# Nanobody edits against a DUF1318 domain protein

An aspartate sets a negative charge among valine and threonine side chains on a helix of the target, a DUF1318 domain-containing protein from Rhodospirillaceae. All structures and binding outcomes here are computed predictions, not measurements.

Target sequence: MTPTPPTATAHRPGLRRAMLALMAGPVLALSLAAGTAPAAAQSLDQLRANGQVCERPDGLLHVLSGGPGVQQTVDQINQQRLSTYQQVARDTNTKIEQVRIISGEKLRAKYGGCP

Starting nanobody: DVQLVESGGGLVQPGGSLRLSCAASGDYDTILYVGWYRQAPGKQRELVATILPGDTPNYADSVKGRFTISRDNAKNTVYLQMNSLRPEDTAVYYCNAKDGLQRIGIKNYWGQGTLVTVSS

Numbering is sequential along each chain. Initially, binder Y33 hydrogen-bonds to that aspartate, target D91, while binder D27 and D29 form salt bridges with target K110.

## G54D and I104N

Our model suggests that G54D with I104N greatly enhances recognition. In CDR2, D54 hydrogen-bonds to target Q98 and rests against I102, where glycine made no lasting contact. Binder T56 also bonds to Q98. In CDR3, N104 gives up packing against target Q76 and I77, so the gain plausibly comes from CDR2. Both edits enter the working design.

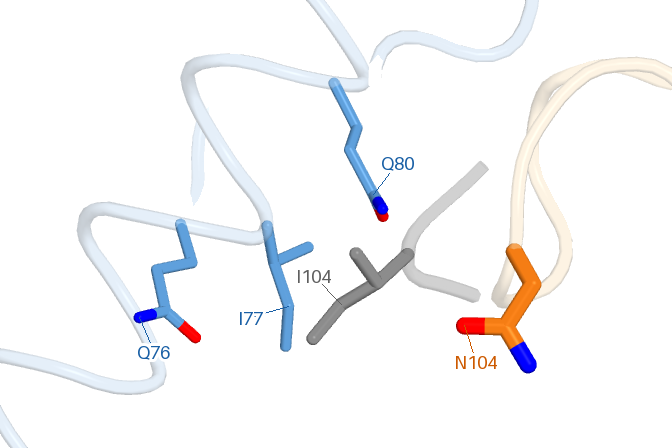
I104N near target Q76, I77 and Q80, with the old side chain gray, the new orange and target residues blue. Dashes in these pictures mark polar contacts in a single prediction; a bond that most other predictions lack is treated as absent in the text.

## D29S and L101T

Relative to the working design, D29S with L101T makes a far poorer predicted binder. No reliable placement emerges. D29 had a backbone hydrogen bond with target K106, and L101 lay against target Y85 and L107, which shorter threonine may not span. Neither edit is kept.

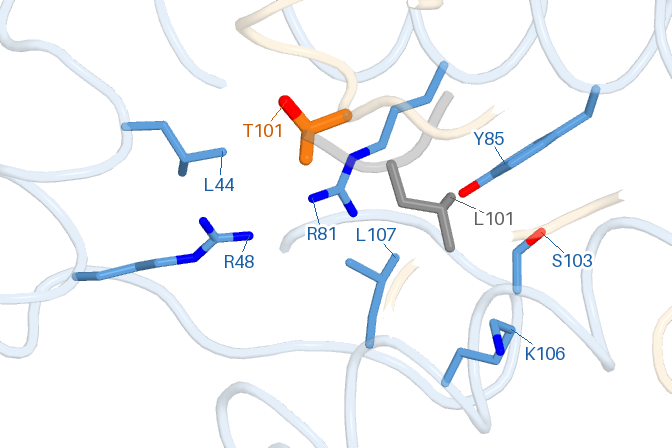
L101T overlaid on the earlier pose, near target Y85 and L107.

## G100P and L101Y

The G100P/L101Y variant's predicted affinity sinks below the working design's. P100 adds a backbone hydrogen bond with target T84, while Y101 retains leucine's partners and bonds to target S103. These contacts do not explain the decline, and the pair is dropped.

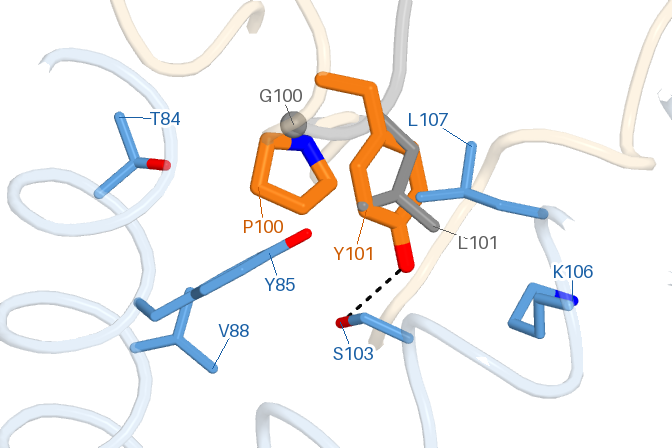
G100P and L101Y beside target T84, Y85, S103 and L107.

## P53V and I106V

With P53V and I106V, the forecast is a large impairment. The binder finds no dependable pose. Valine may reshape CDR2, where P53 met target I102, or fall short of target T84 and Q87, which I106 reached. Both are discarded.

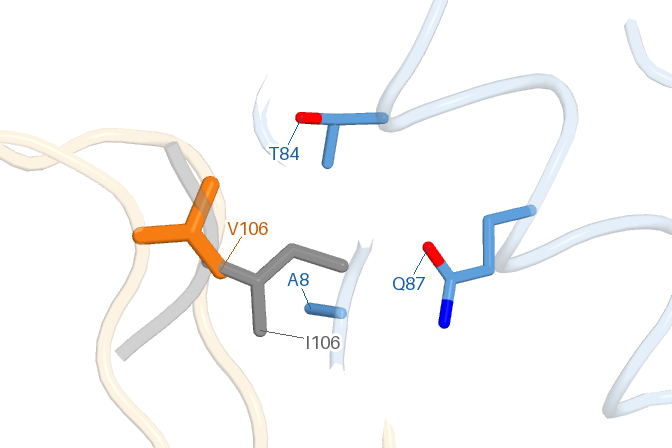
I106V overlaid on the earlier pose, near target T84 and Q87.

## Y33F and L52R

Our model suggests that Y33F with L52R leaves recognition about the same. Lacking the hydroxyl, F33 loses target D91 but gains T94, V99 and I102 as the binder shifts. R52 trades target T92 and T94 for Q98, which binder D54 releases. Gains and losses may cancel, and the working design stands.

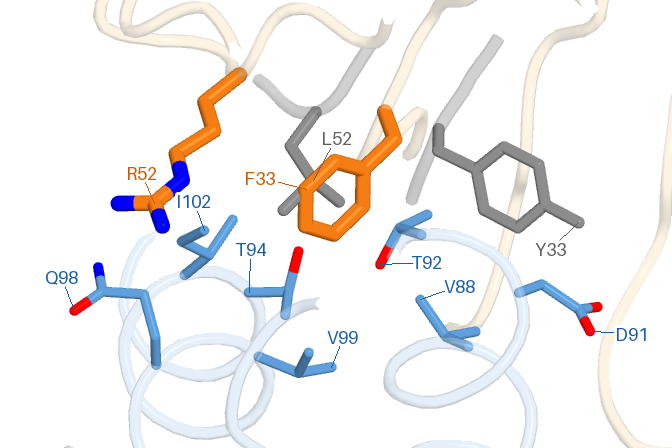
Y33F and L52R among target D91, T94, Q98 and I102.

## R103Y and N104R

R103Y with N104R makes a better predicted binder than the working design. Y103 surrenders a salt bridge with target D45, while R104 lies against target Q80, which asparagine only grazed. Arginine's longer reach may outweigh the lost charge pair. Both carry forward.

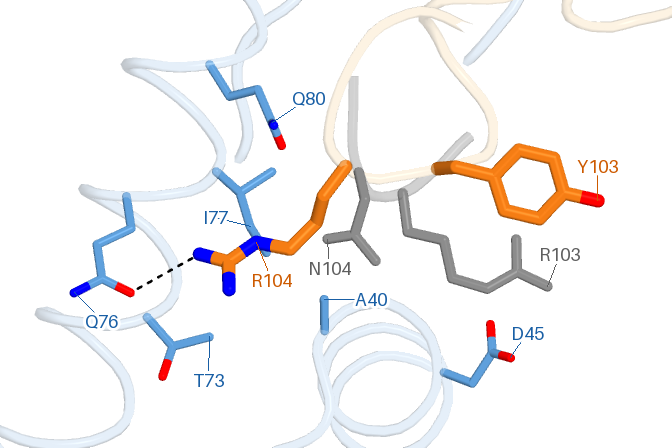
R103Y and N104R near target D45 and Q80.

## T30Y and L101I

The T30Y/L101I variant's computed affinity falls far below the working design's. Y30 keeps target K110 and adds a hydrogen bond to Y111. However, I101 holds only target L107, losing Y85, S103 and K106, which suggests that shape matters here as well as hydrophobicity. Neither is kept.

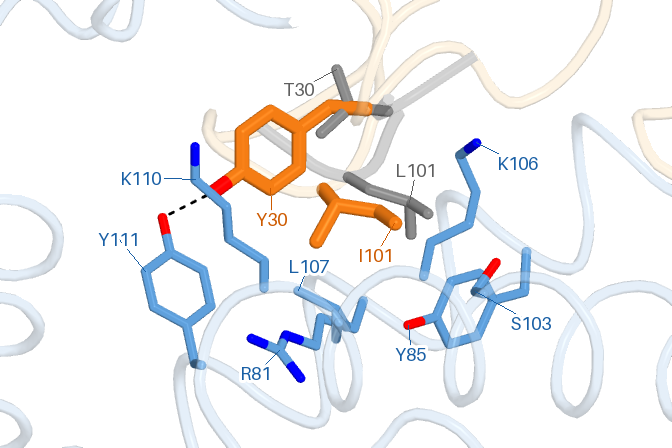
T30Y and L101I near target Y85, L107, K110 and Y111.

## Y103M and G105M

If Y103M and G105M are introduced, binding is expected to suffer greatly. Both original residues only brushed target Q80, so contacts do not explain why no reliable pose remains. CDR3 may need glycine's backbone freedom. The pair is dropped.

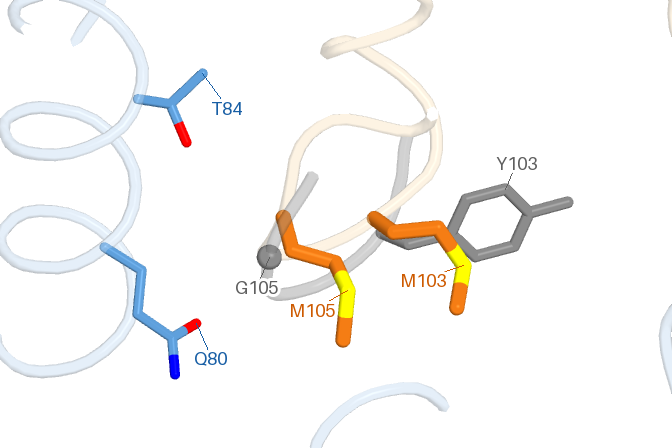
Y103M and G105M near target Q80 and T84.

## Y33F and I106L

Our model suggests that Y33F with I106L hinders recognition. F33 again loses the hydrogen bond to target D91, and L106 exchanges target T84 for V88. Binder D27 also loses its salt bridge with target K110. New packing apparently fails to compensate, and neither edit stays.

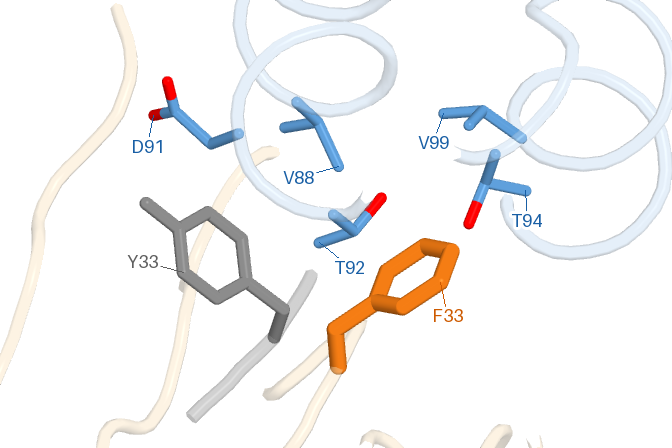
Y33F beside target V88, D91 and T92.

## K98V and Q102S

Relative to the working design, K98V with Q102S makes a better predicted binder. Binder K98 only skimmed target Q87 and D91, and neither new residue makes steady contact. Binder L32 gains target S103, so the benefit may be indirect, through loop shape. Both carry forward.

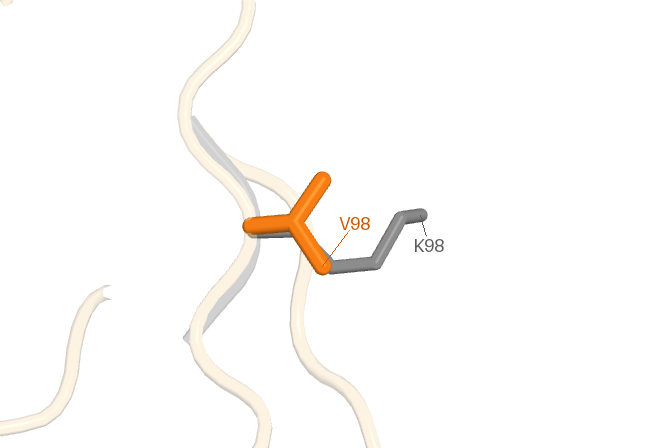
K98V, with the old binder overlaid on the new pose and no target residue close enough to draw.

## L52Q and N108Y

The L52Q/N108Y variant's predicted affinity drops sharply. Polar Q52 leaves target T92 and T94 and hydrogen-bonds to Q98, while Y108 bonds to target D91. In the shifted pose, binder D54 and Y33 lose their bonds to those same partners, so the new bonds seem merely to displace old ones. Both are discarded.

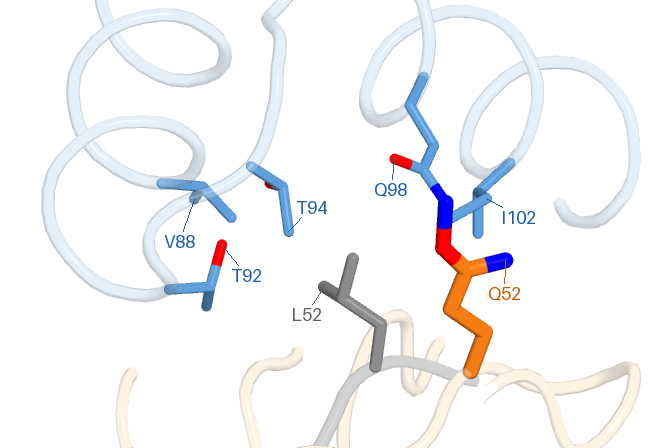
L52Q among target T92, T94, Q98 and I102.

## D54Y and N58R

With D54Y and N58R, the forecast is severe impairment. No dependable placement is found. Bulky tyrosine may break D54's bond to target Q98, and arginine may not fit where N58 met target T92 and N93. Neither is kept.

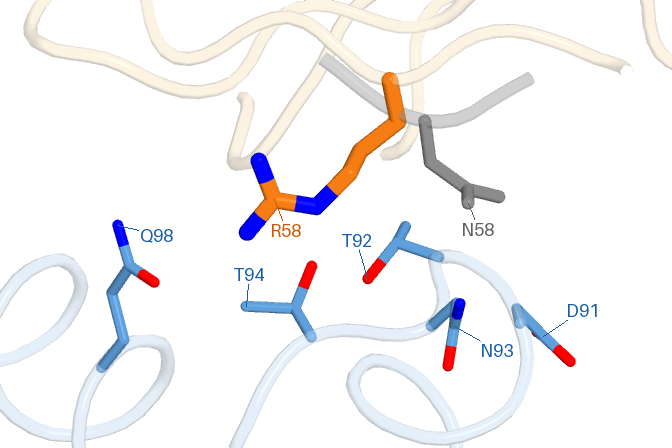
N58R near target T92 and N93.

## L101N and K107A

Our model suggests that L101N with K107A hinders recognition. N101 leaves target Y85, S103 and K106 and hydrogen-bonds to R48 and Y111, while binder A107 meets target T84. The pose moves and CDR2 sheds contacts, a cost the new bonds apparently cannot repay. The pair is dropped.

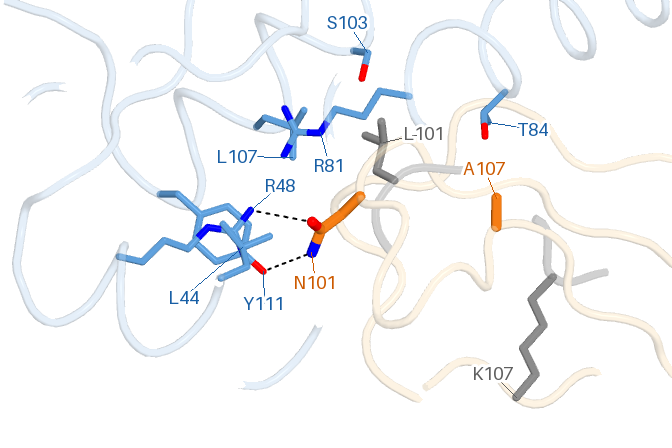
L101N and K107A near target R48, T84, L107 and Y111.

## P53A and I106L

P53A with I106L makes a better predicted binder than the working design. Smaller A53 eases off target I102 and K106, while binder L106 keeps target T84 and Q87. The pose adjusts, and binder L52 trades target T92 for Q98. Contacts offer no clear explanation, though removing proline may let CDR2 settle. Both carry forward.

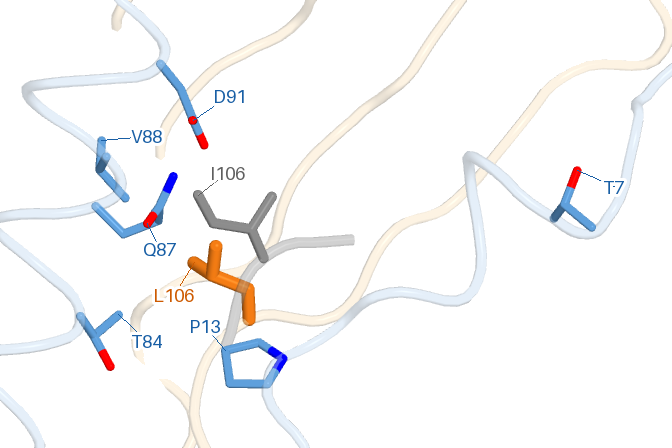
I106L beside target T84 and Q87.

## D54A and L101V

The D54A/L101V variant's modelled affinity sinks far below the working design's. A54 loses target Q98 and I102, and V101 loses target Y85 and K106. Both side chains appear too short for their former partners, and neither stays.

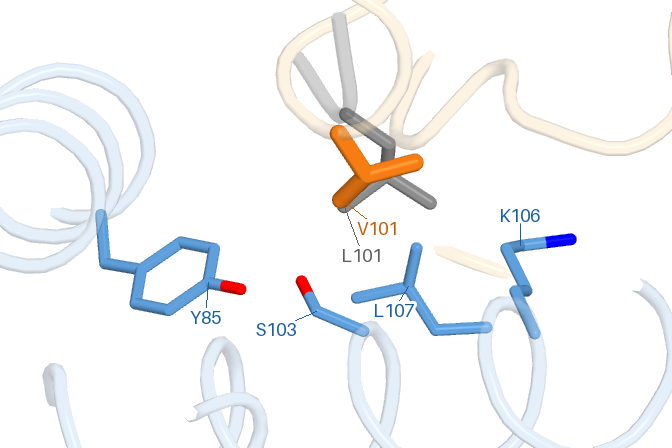
L101V near target Y85, S103, K106 and L107.

## G100F and L101T

If G100F and L101T are introduced, a large impairment is predicted. The binder shifts, with F100 against target T84, Y85 and L107 and T101 making no lasting contact. A neighboring ring seems a poor substitute for leucine. Both are discarded.

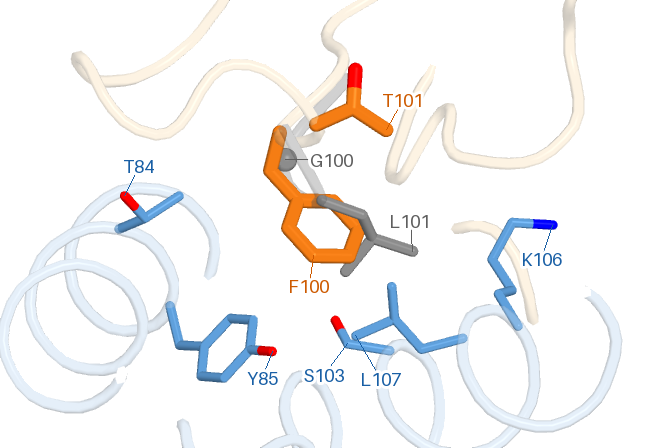
G100F and L101T near target T84, Y85 and L107.

## D54E and N58K

Our model suggests that D54E with N58K greatly hinders recognition. No reliable pose emerges. Glutamate keeps the charge but may overshoot target Q98, and lysine may suit target T92 and N93 poorly. Neither is kept.

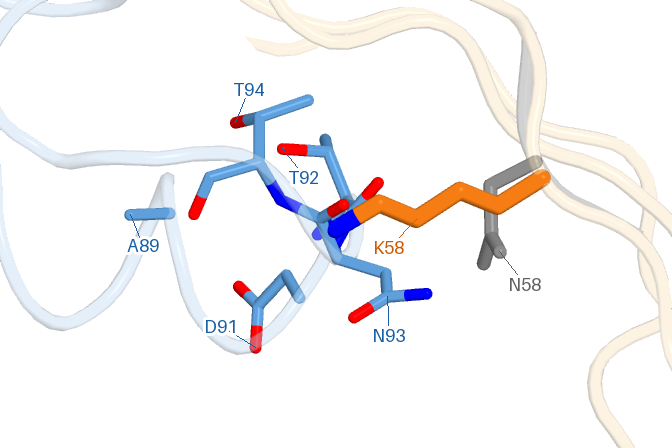
N58K overlaid on the earlier pose, near target T92 and N93.

## D29L and Y33S

Relative to the working design, D29L with Y33S makes a poorer predicted binder. L29 retains the backbone bond with target K106 but cannot form a salt bridge with K110. Small S33 loses target V88 and D91. Either loss could be responsible, and the pair is dropped.

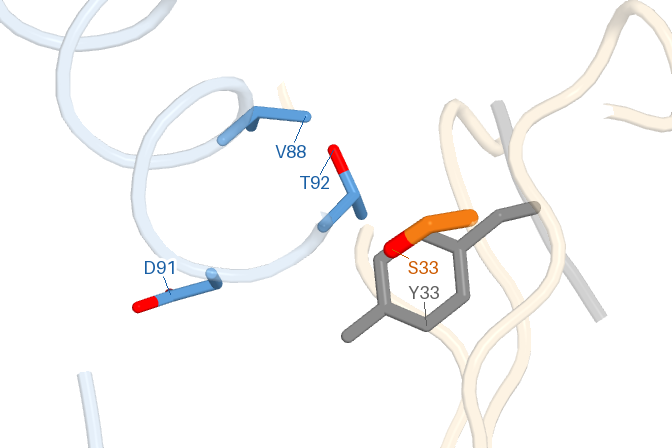
Y33S beside target V88, D91 and T92.

## L32I and L52S

The L32I/L52S variant's predicted affinity falls steeply. I32 swaps target S103 for I102. S52 only grazes the target, where leucine covered T94, Q98, V99 and I102. The binder shifts, perhaps for want of that packing, and its Y33 and D54 lose their usual hydrogen bonds. Neither edit stays.

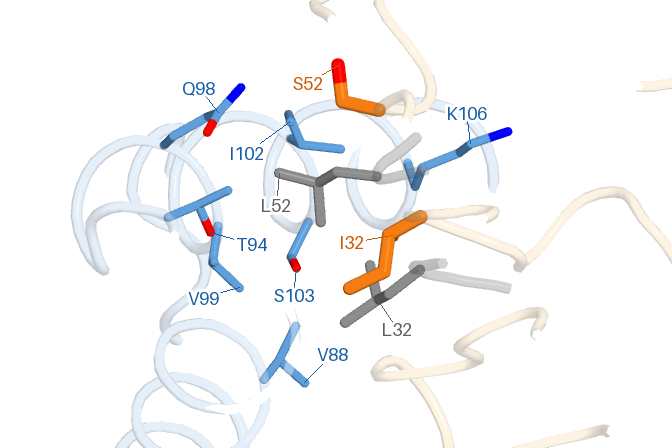
L32I and L52S among target V88, T94, Q98 and I102.

## The resulting design

The best design carries P53A, G54D, K98V, Q102S, R103Y, I104R and I106L. It has a confidently modelled interface and is predicted to bind far better than the start.

Final sequence: DVQLVESGGGLVQPGGSLRLSCAASGDYDTILYVGWYRQAPGKQRELVATILADDTPNYADSVKGRFTISRDNAKNTVYLQMNSLRPEDTAVYYCNAVDGLSYRGLKNYWGQGTLVTVSS

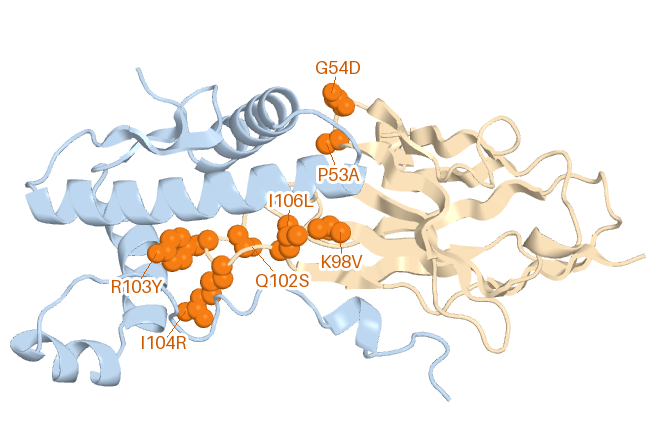
The final complex, with the target pale blue, the binder pale orange and changed side chains as orange spheres.

## What this target wants

Every trial pairs two edits, so preferences at single positions are inferences. In CDR3, the predictions favor leucine at binder position 101, against target Y85, S103, K106 and L107, and an aliphatic side chain at binder 106, against target T84 and Q87. In CDR2, they favor hydrophobic L52, short acidic D54 bonding to target Q98, and compact N58 beside target T92 and N93. In CDR1, they favor Y33, which packs against target V88 and bonds to D91, with aspartates facing target K110.

The predictions argue against replacing binder L101 or D54, placing serine or glutamine at binder 52, or putting long positive side chains at binder 58. They also discourage buying new hydrogen bonds at the cost of established packing.